# Nanobody substitutions against a YkgJ family cysteine cluster protein

The target is a bacterial YkgJ family cysteine cluster protein.

Target sequence: MPKWWEKEPLRFECQPDCFKCCLKPGIIYFDSEDIRKAADYLGISPSELKKTFLTRDDGEWVLEVGGDGAPCSFLTDTGCGIHDGKPKQCQSYPFWRENMDSKSMWKLVGGFCPGIDTGPMIEIGTIKSFLQKFRH

Starting nanobody, numbered sequentially along the chain: QVQLAETGGGLVQPGGARTLSCAASESLLRFFIMGWYRQAPGKPRELVAEIERNGSTKYGDSLKGRFTISRDNAANTVNLQMNNLAPEDTALYYCNAGRGYIRPELQYWGQGTQVTVSS

Predicted structure:
Amino acid sequence: MPKWWEKEPLRFECQPDCFKCCLKPGIIYFDSEDIRKAADYLGISPSELKKTFLTRDDGEWVLEVGGDGAPCSFLTDTGCGIHDGKPKQCQSYPFWRENMDSKSMWKLVGGFCPGIDTGPMIEIGTIKSFLQKFRH
Amino acid sequence: QVQLAETGGGLVQPGGARTLSCAASESLLRFFIMGWYRQAPGKPRELVAEIERNGSTKYGDSLKGRFTISRDNAANTVNLQMNNLAPEDTALYYCNAGRGYIRPELQYWGQGTQVTVSS
């Protein structure tokens, strides 16, 4: 049975100067590939990245966002400071399994993310690619 | 590991000006809360200035707007402009880099640079 988003074209475009996802409370997961990529982008070792920016949570490396209202540790005055080294979770937002579970959930996310239902139509193949990148 | 190096200290006449600079060994300063602290002989270390990642600043109570902190993330440096210096400003000045709420235990300190205001 086709998914609801396979029947209707979705639109999405990340809005200029929007950093709302970097302010949203939650957990960002870094697998070993995410760690290597971010460390390479910053010009530091994976060990130093983990020590400086990440914590160990239940066998995974994570970055907690929004404890006591604090923004993401990688947010700078000009946006995400690891832009091209972002973990798969951040690269694939808003195209996560939980956000795509129903049209109602997609609309709910649109109340937070101003890029939802704006900009170009996103090809179904592109959406599938994002869903494969982050499966947590 | 981040290593911090202060420069710009020395002997200054009363009423004079001086700029302190802090450079880091790795291009990570943009992710840190940066600060300047000072310690005069026989006194506890005290906050001089602090600058957040977003550029917001905070100053020690007794500085009367004479000092200005700024950061240059591209140059990986933090500066302290000090104006109208007085003998009571004589101290060892330290650069600090911290992570704030997320990792409050993770702080780095420079070795300090001496500023001496002669009478």
């Amino acid at each position: 049975m086709p998914k609801w988003w396979e029947k209707e074209p979705l639109r999405f475009e990340c809005q200029p100067d929007c950093f709302k996802c970097c302010l949203k409370p939650g957990i960002i997961y870094f697998d070993s590939e995410d760690i290597r990529k971010a460390a390479d982008y910053l010009g530091i070792s994976p060990s130093e990245l983990k020590k400086t920016f990440l914590t160990r949570d239940d066998g995974e490396w994570v970055l907690e966002v929004g404890g006591d209202g604090a923004p993401c540790s990688f947010l700078t005055d000009t946006g995400c400071g690891i832009h091209d080294g972002k973990p798969k979770q951040c690269q694939s937002y808003p195209f996560w399994r939980e956000n795509m579970d129903s049209k109602s959930m997609w609309k709910l996310v649109g109340g937070f993310c101003p890029g939802i239902d704006t900009g170009p139509m996103i090809e179904i193949g592109t959406i599938k690619s994002f869903l494969q990148k982050f499966r947590h | 590991q981040v290593q911090l190096a202060e420069t710009g200290g020395g002997l200054v006449q009363p009423g004079g000006a001086r700029t302190l600079s802090c450079a880091a060994s790795e291009s990570l300063l943009r992710f840190f809360i940066m600060g300047w602290y000072r310690q005069a002989p026989g006194k506890p270390r005290e906050l001089v200035a602090e600058i957040e990642r977003n550029g917001s600043t905070k100053y020690g109570d007794s500085l009367k707007g004479r000092f200005t902190i700024s950061r240059d993330n591209a140059a990986n440096t933090v500066n302290l402009q000090m104006n109208n210096l007085a003998p009571e400003d004589t101290a060892l000045y330290y650069c600090n880099a911290g992570r704030g709420y997320i990792r409050p235990e993770l702080q780095y300190w420079g070795q300090g640079t001496q500023v001496t205001v002669s009478s």

Every structure and every effect on binding described here was predicted by computation, and none was measured.

## 1. Arg53Leu and Arg99Ser

Combining Arg53Leu in CDR2 with Arg99Ser in CDR3 ranked lower than the starting design, which remained the baseline. The binder's Arg53 had hydrogen-bonded to the backbone of target Cys72 and Ser73. Its Arg99 had bonded to target Ser73 and the Thr52 backbone while lying against target Phe53. The variant could not be placed reliably, perhaps because leucine's side chain forms no hydrogen bonds and serine lacks arginine's reach.

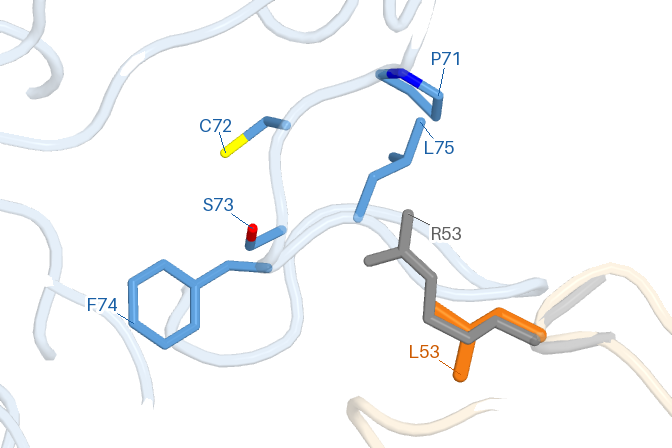
Arg53Leu overlaid on the baseline pose near target Cys72 and Ser73, with the old side chain gray, the new one orange and target residues blue. Dashes in these pictures mark polar contacts in a single prediction; only those that persist from model to model count as bonds in the text.

## 2. Phe31Val and Arg53Lys

The variant with Phe31Val and Arg53Lys came out behind in the prediction. In CDR1, Phe31 had nestled against target Leu42, Phe53, Phe74, Thr76 and Gly81, a largely nonpolar patch that valine would cover less fully. Lysine preserved the charge at binder position 53, making the lost ring the likelier cause, although no dependable complex emerged to confirm this.

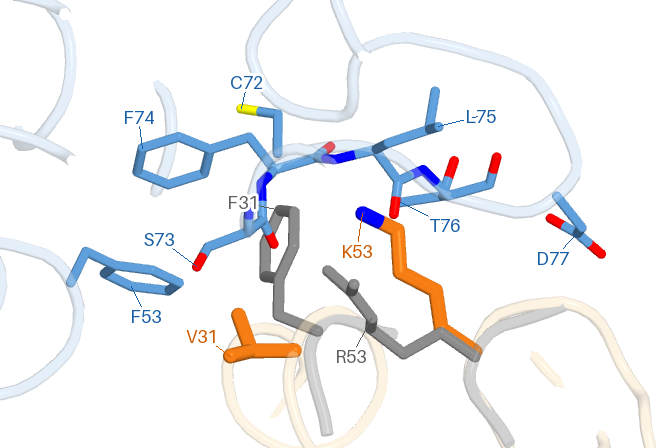
Phe31Val and Arg53Lys overlaid on the baseline pose beside target Phe53, Ser73 and Phe74.

## 3. Phe31Trp and Arg53Ile

Phe31Trp together with Arg53Ile was predicted to impair binding. Tryptophan kept an aromatic ring but may have been too bulky for the space Phe31 occupied, while isoleucine could not replace the arginine's bonds to the target backbone. The variant's position on the target was uncertain, and either substitution could have been responsible.

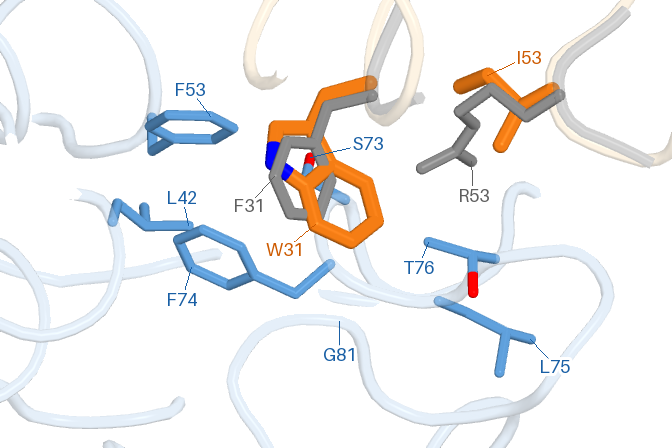
Phe31Trp and Arg53Ile overlaid on the baseline pose near target Leu42, Phe53, Ser73 and Phe74.

## 4. Phe31Pro and Tyr101Ala

With Phe31Pro and Tyr101Ala, the design ranked lower. The binder's Tyr101, in CDR3, had rested on target Gly67 and Asp68, so this variant removed contacting rings from two loops. Proline also restricts the backbone and might have distorted CDR1. The model offered no clear arrangement in which to check either idea.

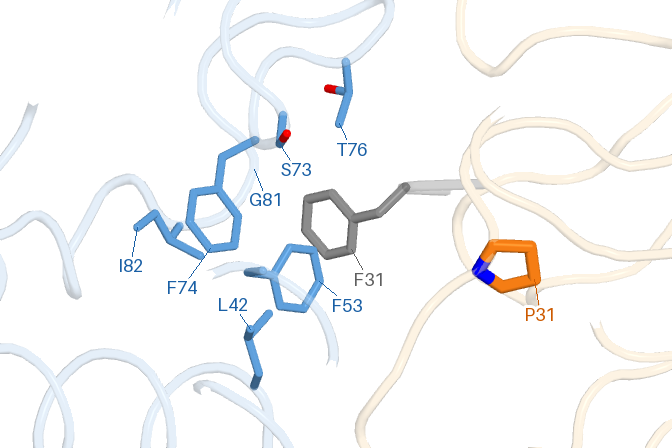
Phe31Pro overlaid on the baseline pose among target Leu42, Phe53, Phe74 and Gly81.

## 5. Phe31Ile and Arg99Tyr

Pairing Phe31Ile with Arg99Tyr put the design behind in the prediction. Both original residues had touched target Phe53. Isoleucine is hydrophobic but lacks a flat face, and tyrosine's single hydroxyl would be unlikely to link target Thr52 and Ser73 as arginine had. These remained inferences, since the modelled complex was unreliable.

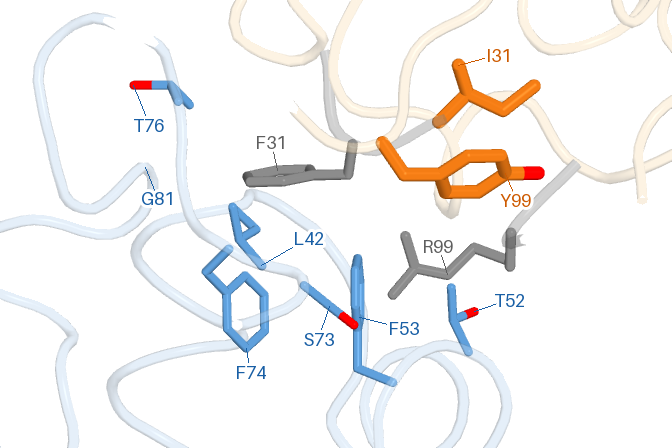
Phe31Ile and Arg99Tyr near target Thr52, Phe53, Ser73 and Phe74.

## 6. Phe31Ile and Arg99Leu

Phe31Ile with Arg99Leu ranked below the baseline, which was still the starting design. Leucine might have preserved some of Arg99's packing on target Phe53, but none of its side-chain hydrogen bonds. No trustworthy placement was found. Because this variant shared Phe31Ile with the previous one, the result could not be assigned to position 99.

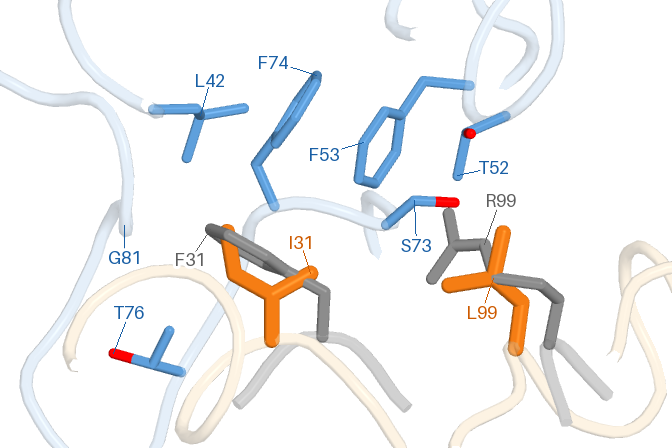
Phe31Ile and Arg99Leu beside target Leu42, Thr52, Phe53 and Ser73.

## 7. Leu28Phe

The single CDR1 substitution Leu28Phe was predicted to improve binding and became the baseline. Leucine had only grazed target Ile44 and Glu48, whereas phenylalanine packed against Ile44 and the helical residues Thr52 and Phe53. The larger ring apparently filled nonpolar space that leucine had left open.

Neighboring binder residues adjusted too. Phe32 added target Phe53 to its contact with Thr52, and Arg30 traded packing on target Thr76 for a hydrogen bond to the Gly81 backbone. The binder's Glu26 no longer sat close to target Glu48, which probably eased repulsion between their negative charges.

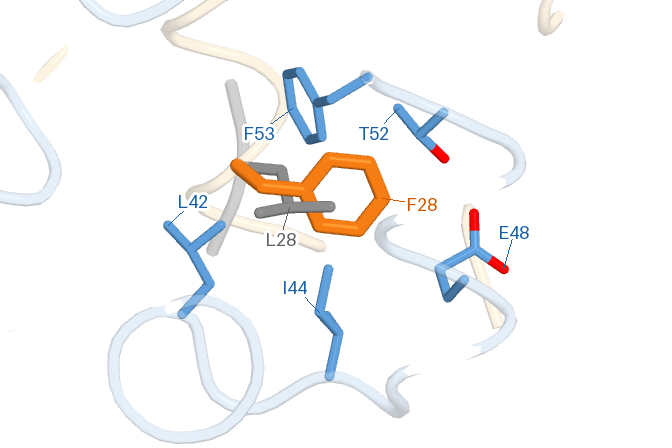
Leu28Phe beside target Ile44, Glu48, Thr52 and Phe53.

## 8. Arg103Pro and Leu106Phe

Two CDR3 substitutions, Arg103Pro and Leu106Phe, ranked far lower than the new baseline. Arg103 had hydrogen-bonded to the backbone of target Lys51 and Leu54, and Leu106 had leaned on target Thr52. Proline cannot donate hydrogen bonds, and phenylalanine may have crowded the helix. Without a credible model of the complex, these effects could not be separated.

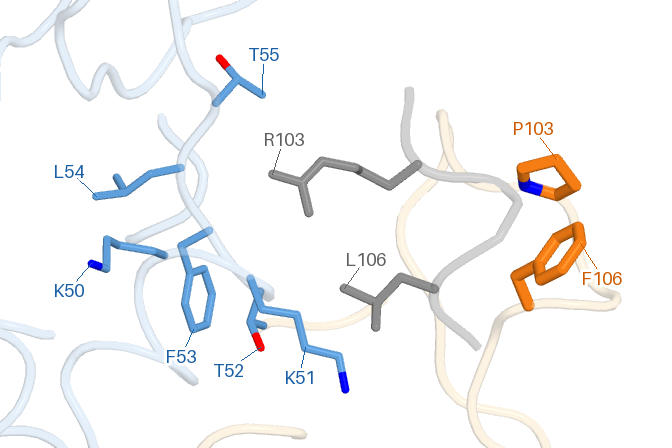
Arg103Pro and Leu106Phe overlaid on the baseline pose near target Lys51, Thr52 and Leu54.

## 9. Phe32Tyr and Glu105Ser

Phe32Tyr in CDR1 plus Glu105Ser in CDR3 came out far behind in the prediction. Phe32 had lain against target Thr52 and Phe53, while Glu105 had no consistent partner. Tyrosine's added hydroxyl might have been buried with nothing to bond to, but the variant's placement was too doubtful to show this.

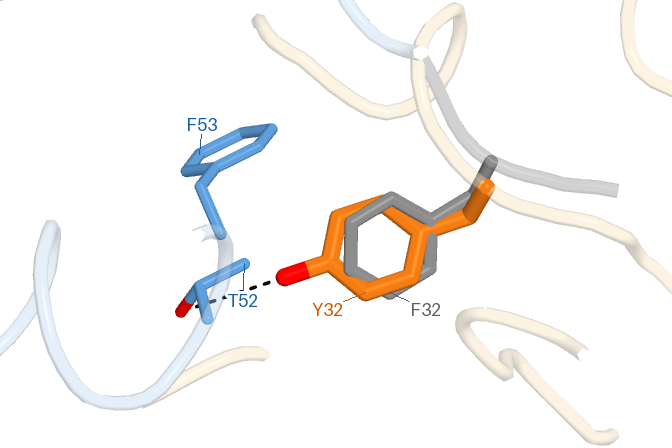
Phe32Tyr next to target Thr52 and Phe53.

## 10. Arg30Thr and Leu106Tyr

Predicted binding was greatly impaired by Arg30Thr with Leu106Tyr. Threonine was probably too short to maintain Arg30's bond to the backbone of target Gly81. As in variant 8, an aromatic residue replaced Leu106 beside target Thr52 and no convincing complex resulted. That suggested limited room, though both variants carried a second substitution.

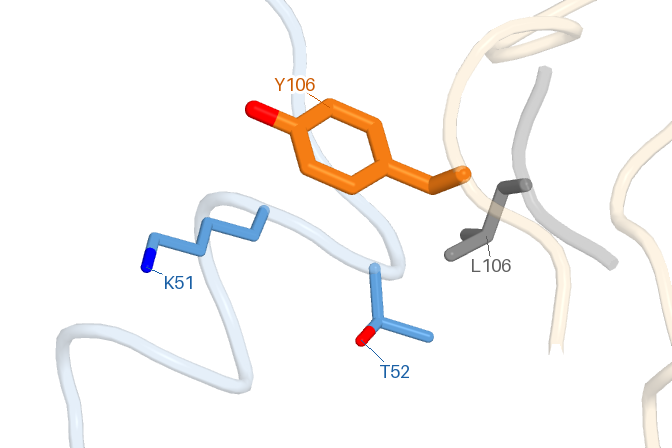
Leu106Tyr near target Lys51 and Thr52.

## 11. Arg99Lys and Tyr108Arg

The CDR3 pair Arg99Lys and Tyr108Arg ranked much lower. Lysine kept the positive charge but lacked the broad guanidinium group that may have let Arg99 bridge target Thr52 and Ser73. Tyr108 had only brushed target Glu48. An arginine there could in principle form a salt bridge, but the model produced no secure placement to support one.

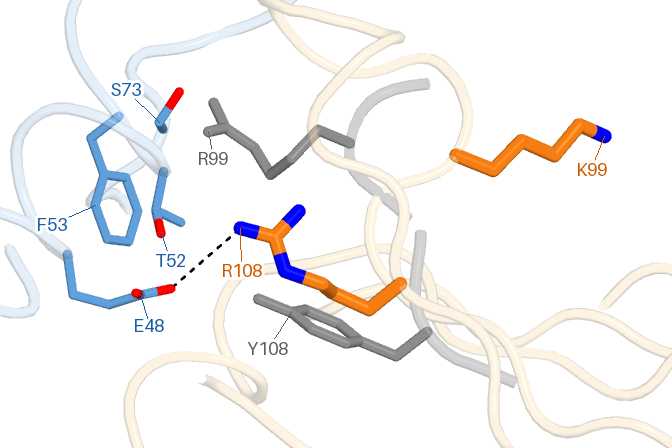
Arg99Lys and Tyr108Arg with target Glu48, Thr52, Phe53 and Ser73.

## 12. Tyr101Ser and Arg103Lys

Tyr101Ser and Arg103Lys together ranked higher, and both entered the baseline. Tyr101 had by then no stable target contact, whereas the small, polar serine hydrogen-bonded to target Asp68. Lys103 retained the arginine's bonds to the backbone of target Lys51 and Leu54 and added packing on Thr52. Either new contact could have helped.

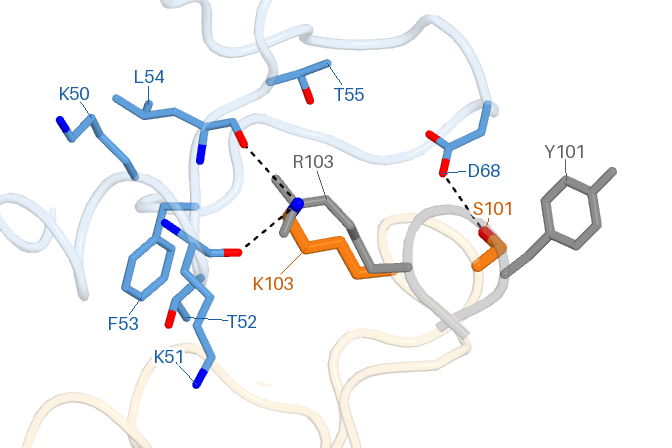
Tyr101Ser and Arg103Lys near target Lys51, Thr52, Leu54 and Asp68.

## 13. Arg53Lys and Leu106Val

Arg53Lys with Leu106Val came out ahead in the prediction and was carried forward. The binder's Lys53 bonded to the backbone of target Leu75 as well as Cys72 and Ser73, as suits an ammonium group that can donate in three directions. The smaller Val106 kept the contact with target Thr52. Elsewhere, binder Lys103 reached target Phe53, and binder Tyr108 hydrogen-bonded to target Glu48.

Arg53Lys had also appeared in variant 2. Its presence here pointed toward Phe31Val as that variant's problem, although the baselines differed.

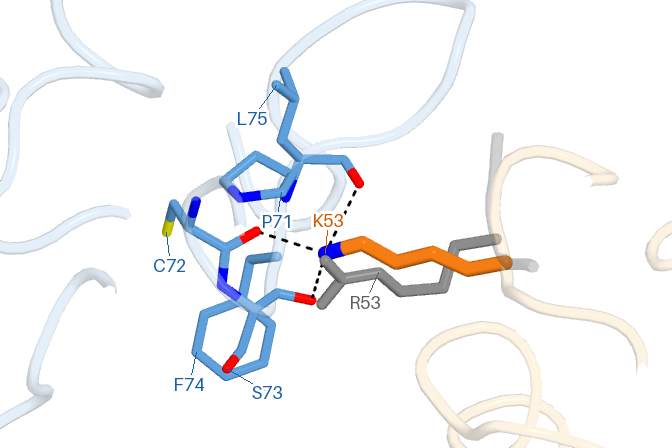
Arg53Lys beside target Cys72, Ser73 and Leu75.

## 14. Ile102Tyr and Gln107Glu

The CDR3 substitutions Ile102Tyr and Gln107Glu left the ranking about level, so the baseline was retained. Ile102 had scarcely reached target Ser73. Tyrosine packed against target Leu63 and Glu64 and bonded to the Glu64 backbone. Binder position 107 had no lasting contact before or after, but Tyr108 lost its bond to target Glu48, possibly offsetting the gain.

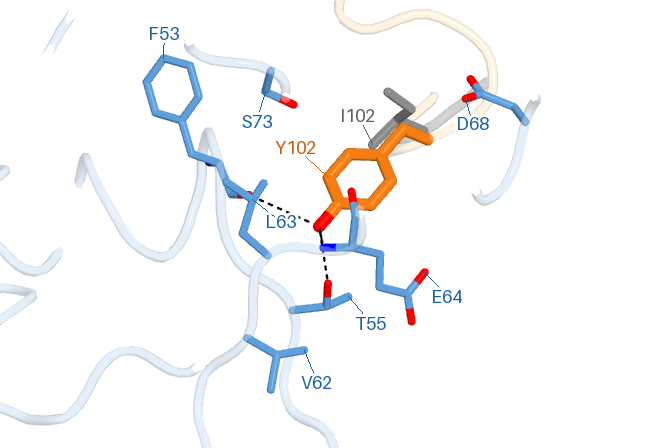
Ile102Tyr near target Leu63, Glu64 and Ser73.

## 15. Leu29Phe and Tyr108Phe

Introducing Leu29Phe and Tyr108Phe was predicted to impair binding. Neither leucine nor phenylalanine at CDR1 position 29 engaged the target consistently. Removing the Tyr108 hydroxyl eliminated the hydrogen bond to target Glu48 and left only a glancing contact. That loss was the simplest explanation, though an indirect effect of Phe29 remained possible.

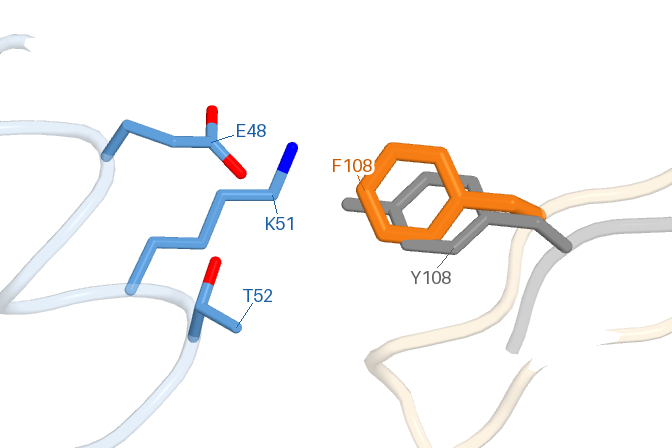
Tyr108Phe near target Glu48, Lys51 and Thr52.

## 16. Ile102Tyr and Glu105Ser

Ile102Tyr with Glu105Ser ranked higher and became the baseline. This time Tyr102 replaced isoleucine's faint contact by packing on target Ala70 and Ser73 and bonding to the Pro71 backbone. The binder's Pro104 settled against target Thr52, Phe53 and Leu54, while its Lys103 gave up contacts with target Lys51, Thr52 and Phe53.

Like the glutamate before it, Ser105 had no steady partner. The contrast with variant 14 suggested that neighboring residues shaped how CDR3 presented the tyrosine. It also became less likely that Glu105Ser alone explained variant 9.

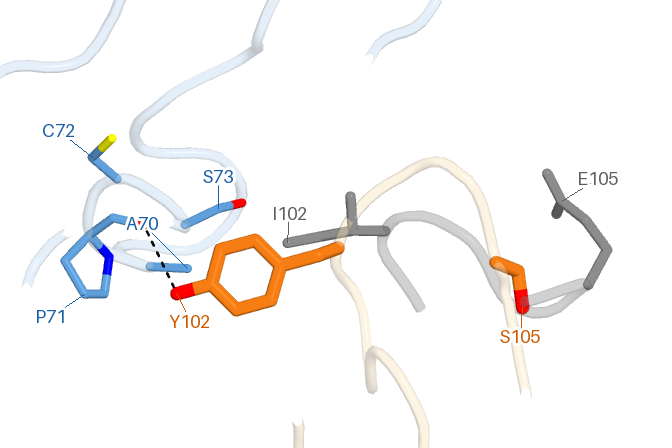
Ile102Tyr and Glu105Ser with target Ala70, Pro71 and Ser73.

## 17. Ser27Gly and Tyr102Glu

Ser27Gly and Tyr102Glu left the design far behind in the prediction, and neither was kept. Glycine lost Ser27's marginal contact with target Leu42 and may have loosened CDR1. Glu102 bonded to target Ser73 but lacked the tyrosine's packing and its bond to Pro71.

Binder Phe28 also lost target Thr52, Phe32 lost target Phe53, and Lys53 lost its bond to target Cys72. New packing by binder Arg30 on target Thr76, and by Arg99 and Lys103 on target Thr52, apparently did not compensate.

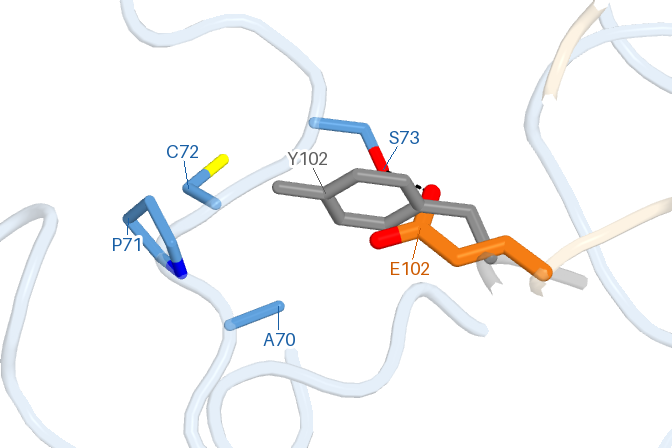
Tyr102Glu beside target Ala70, Pro71, Cys72 and Ser73.

## The resulting design

Variant 16 was the best overall, carrying Leu28Phe, Arg53Lys, Tyr101Ser, Ile102Tyr, Arg103Lys, Glu105Ser and Leu106Val. It ranked far higher than the starting design, and its interface was predicted with moderate confidence.

Final sequence: QVQLAETGGGLVQPGGARTLSCAASESFLRFFIMGWYRQAPGKPRELVAEIEKNGSTKYGDSLKGRFTISRDNAANTVNLQMNNLAPEDTALYYCNAGRGSYKPSVQYWGQGTQVTVSS

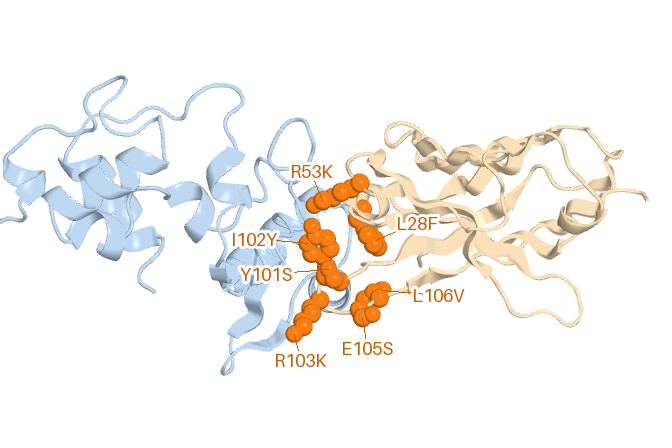
The whole final complex, with the target pale blue, the binder pale orange and side chains that differ from the start as orange spheres.

## What the predictions favored

On the target, the predictions favored nonpolar coverage around Thr52 and Phe53. The binder supplied it through phenylalanines at 28, 31 and 32, with Pro104 from CDR3. Phe28 had the clearest support, since only that substitution was tested alone.

The target's loop backbone favored hydrogen-bond donors. Binder Lys53 engaged Cys72, Ser73 and Leu75, Arg30 reached Gly81, and Tyr102 combined packing with a bond to Pro71. Binder Arg99 linked the target's helix to its loop, and the Tyr108 hydroxyl paired with target Glu48. Serine at binder position 101, lysine at 103, serine at 105 and valine at 106 each arrived in a higher-ranking pair.

The predictions argued against replacing binder Phe31, Phe32 or Arg99, shortening Arg30, or removing the Tyr108 hydroxyl. They also disfavored nonpolar residues at binder position 53, proline at 103, aromatic rings at 106, and glycine at 27 with glutamate at 102. Because these cautions all came from paired substitutions, they applied most firmly to the combinations tested.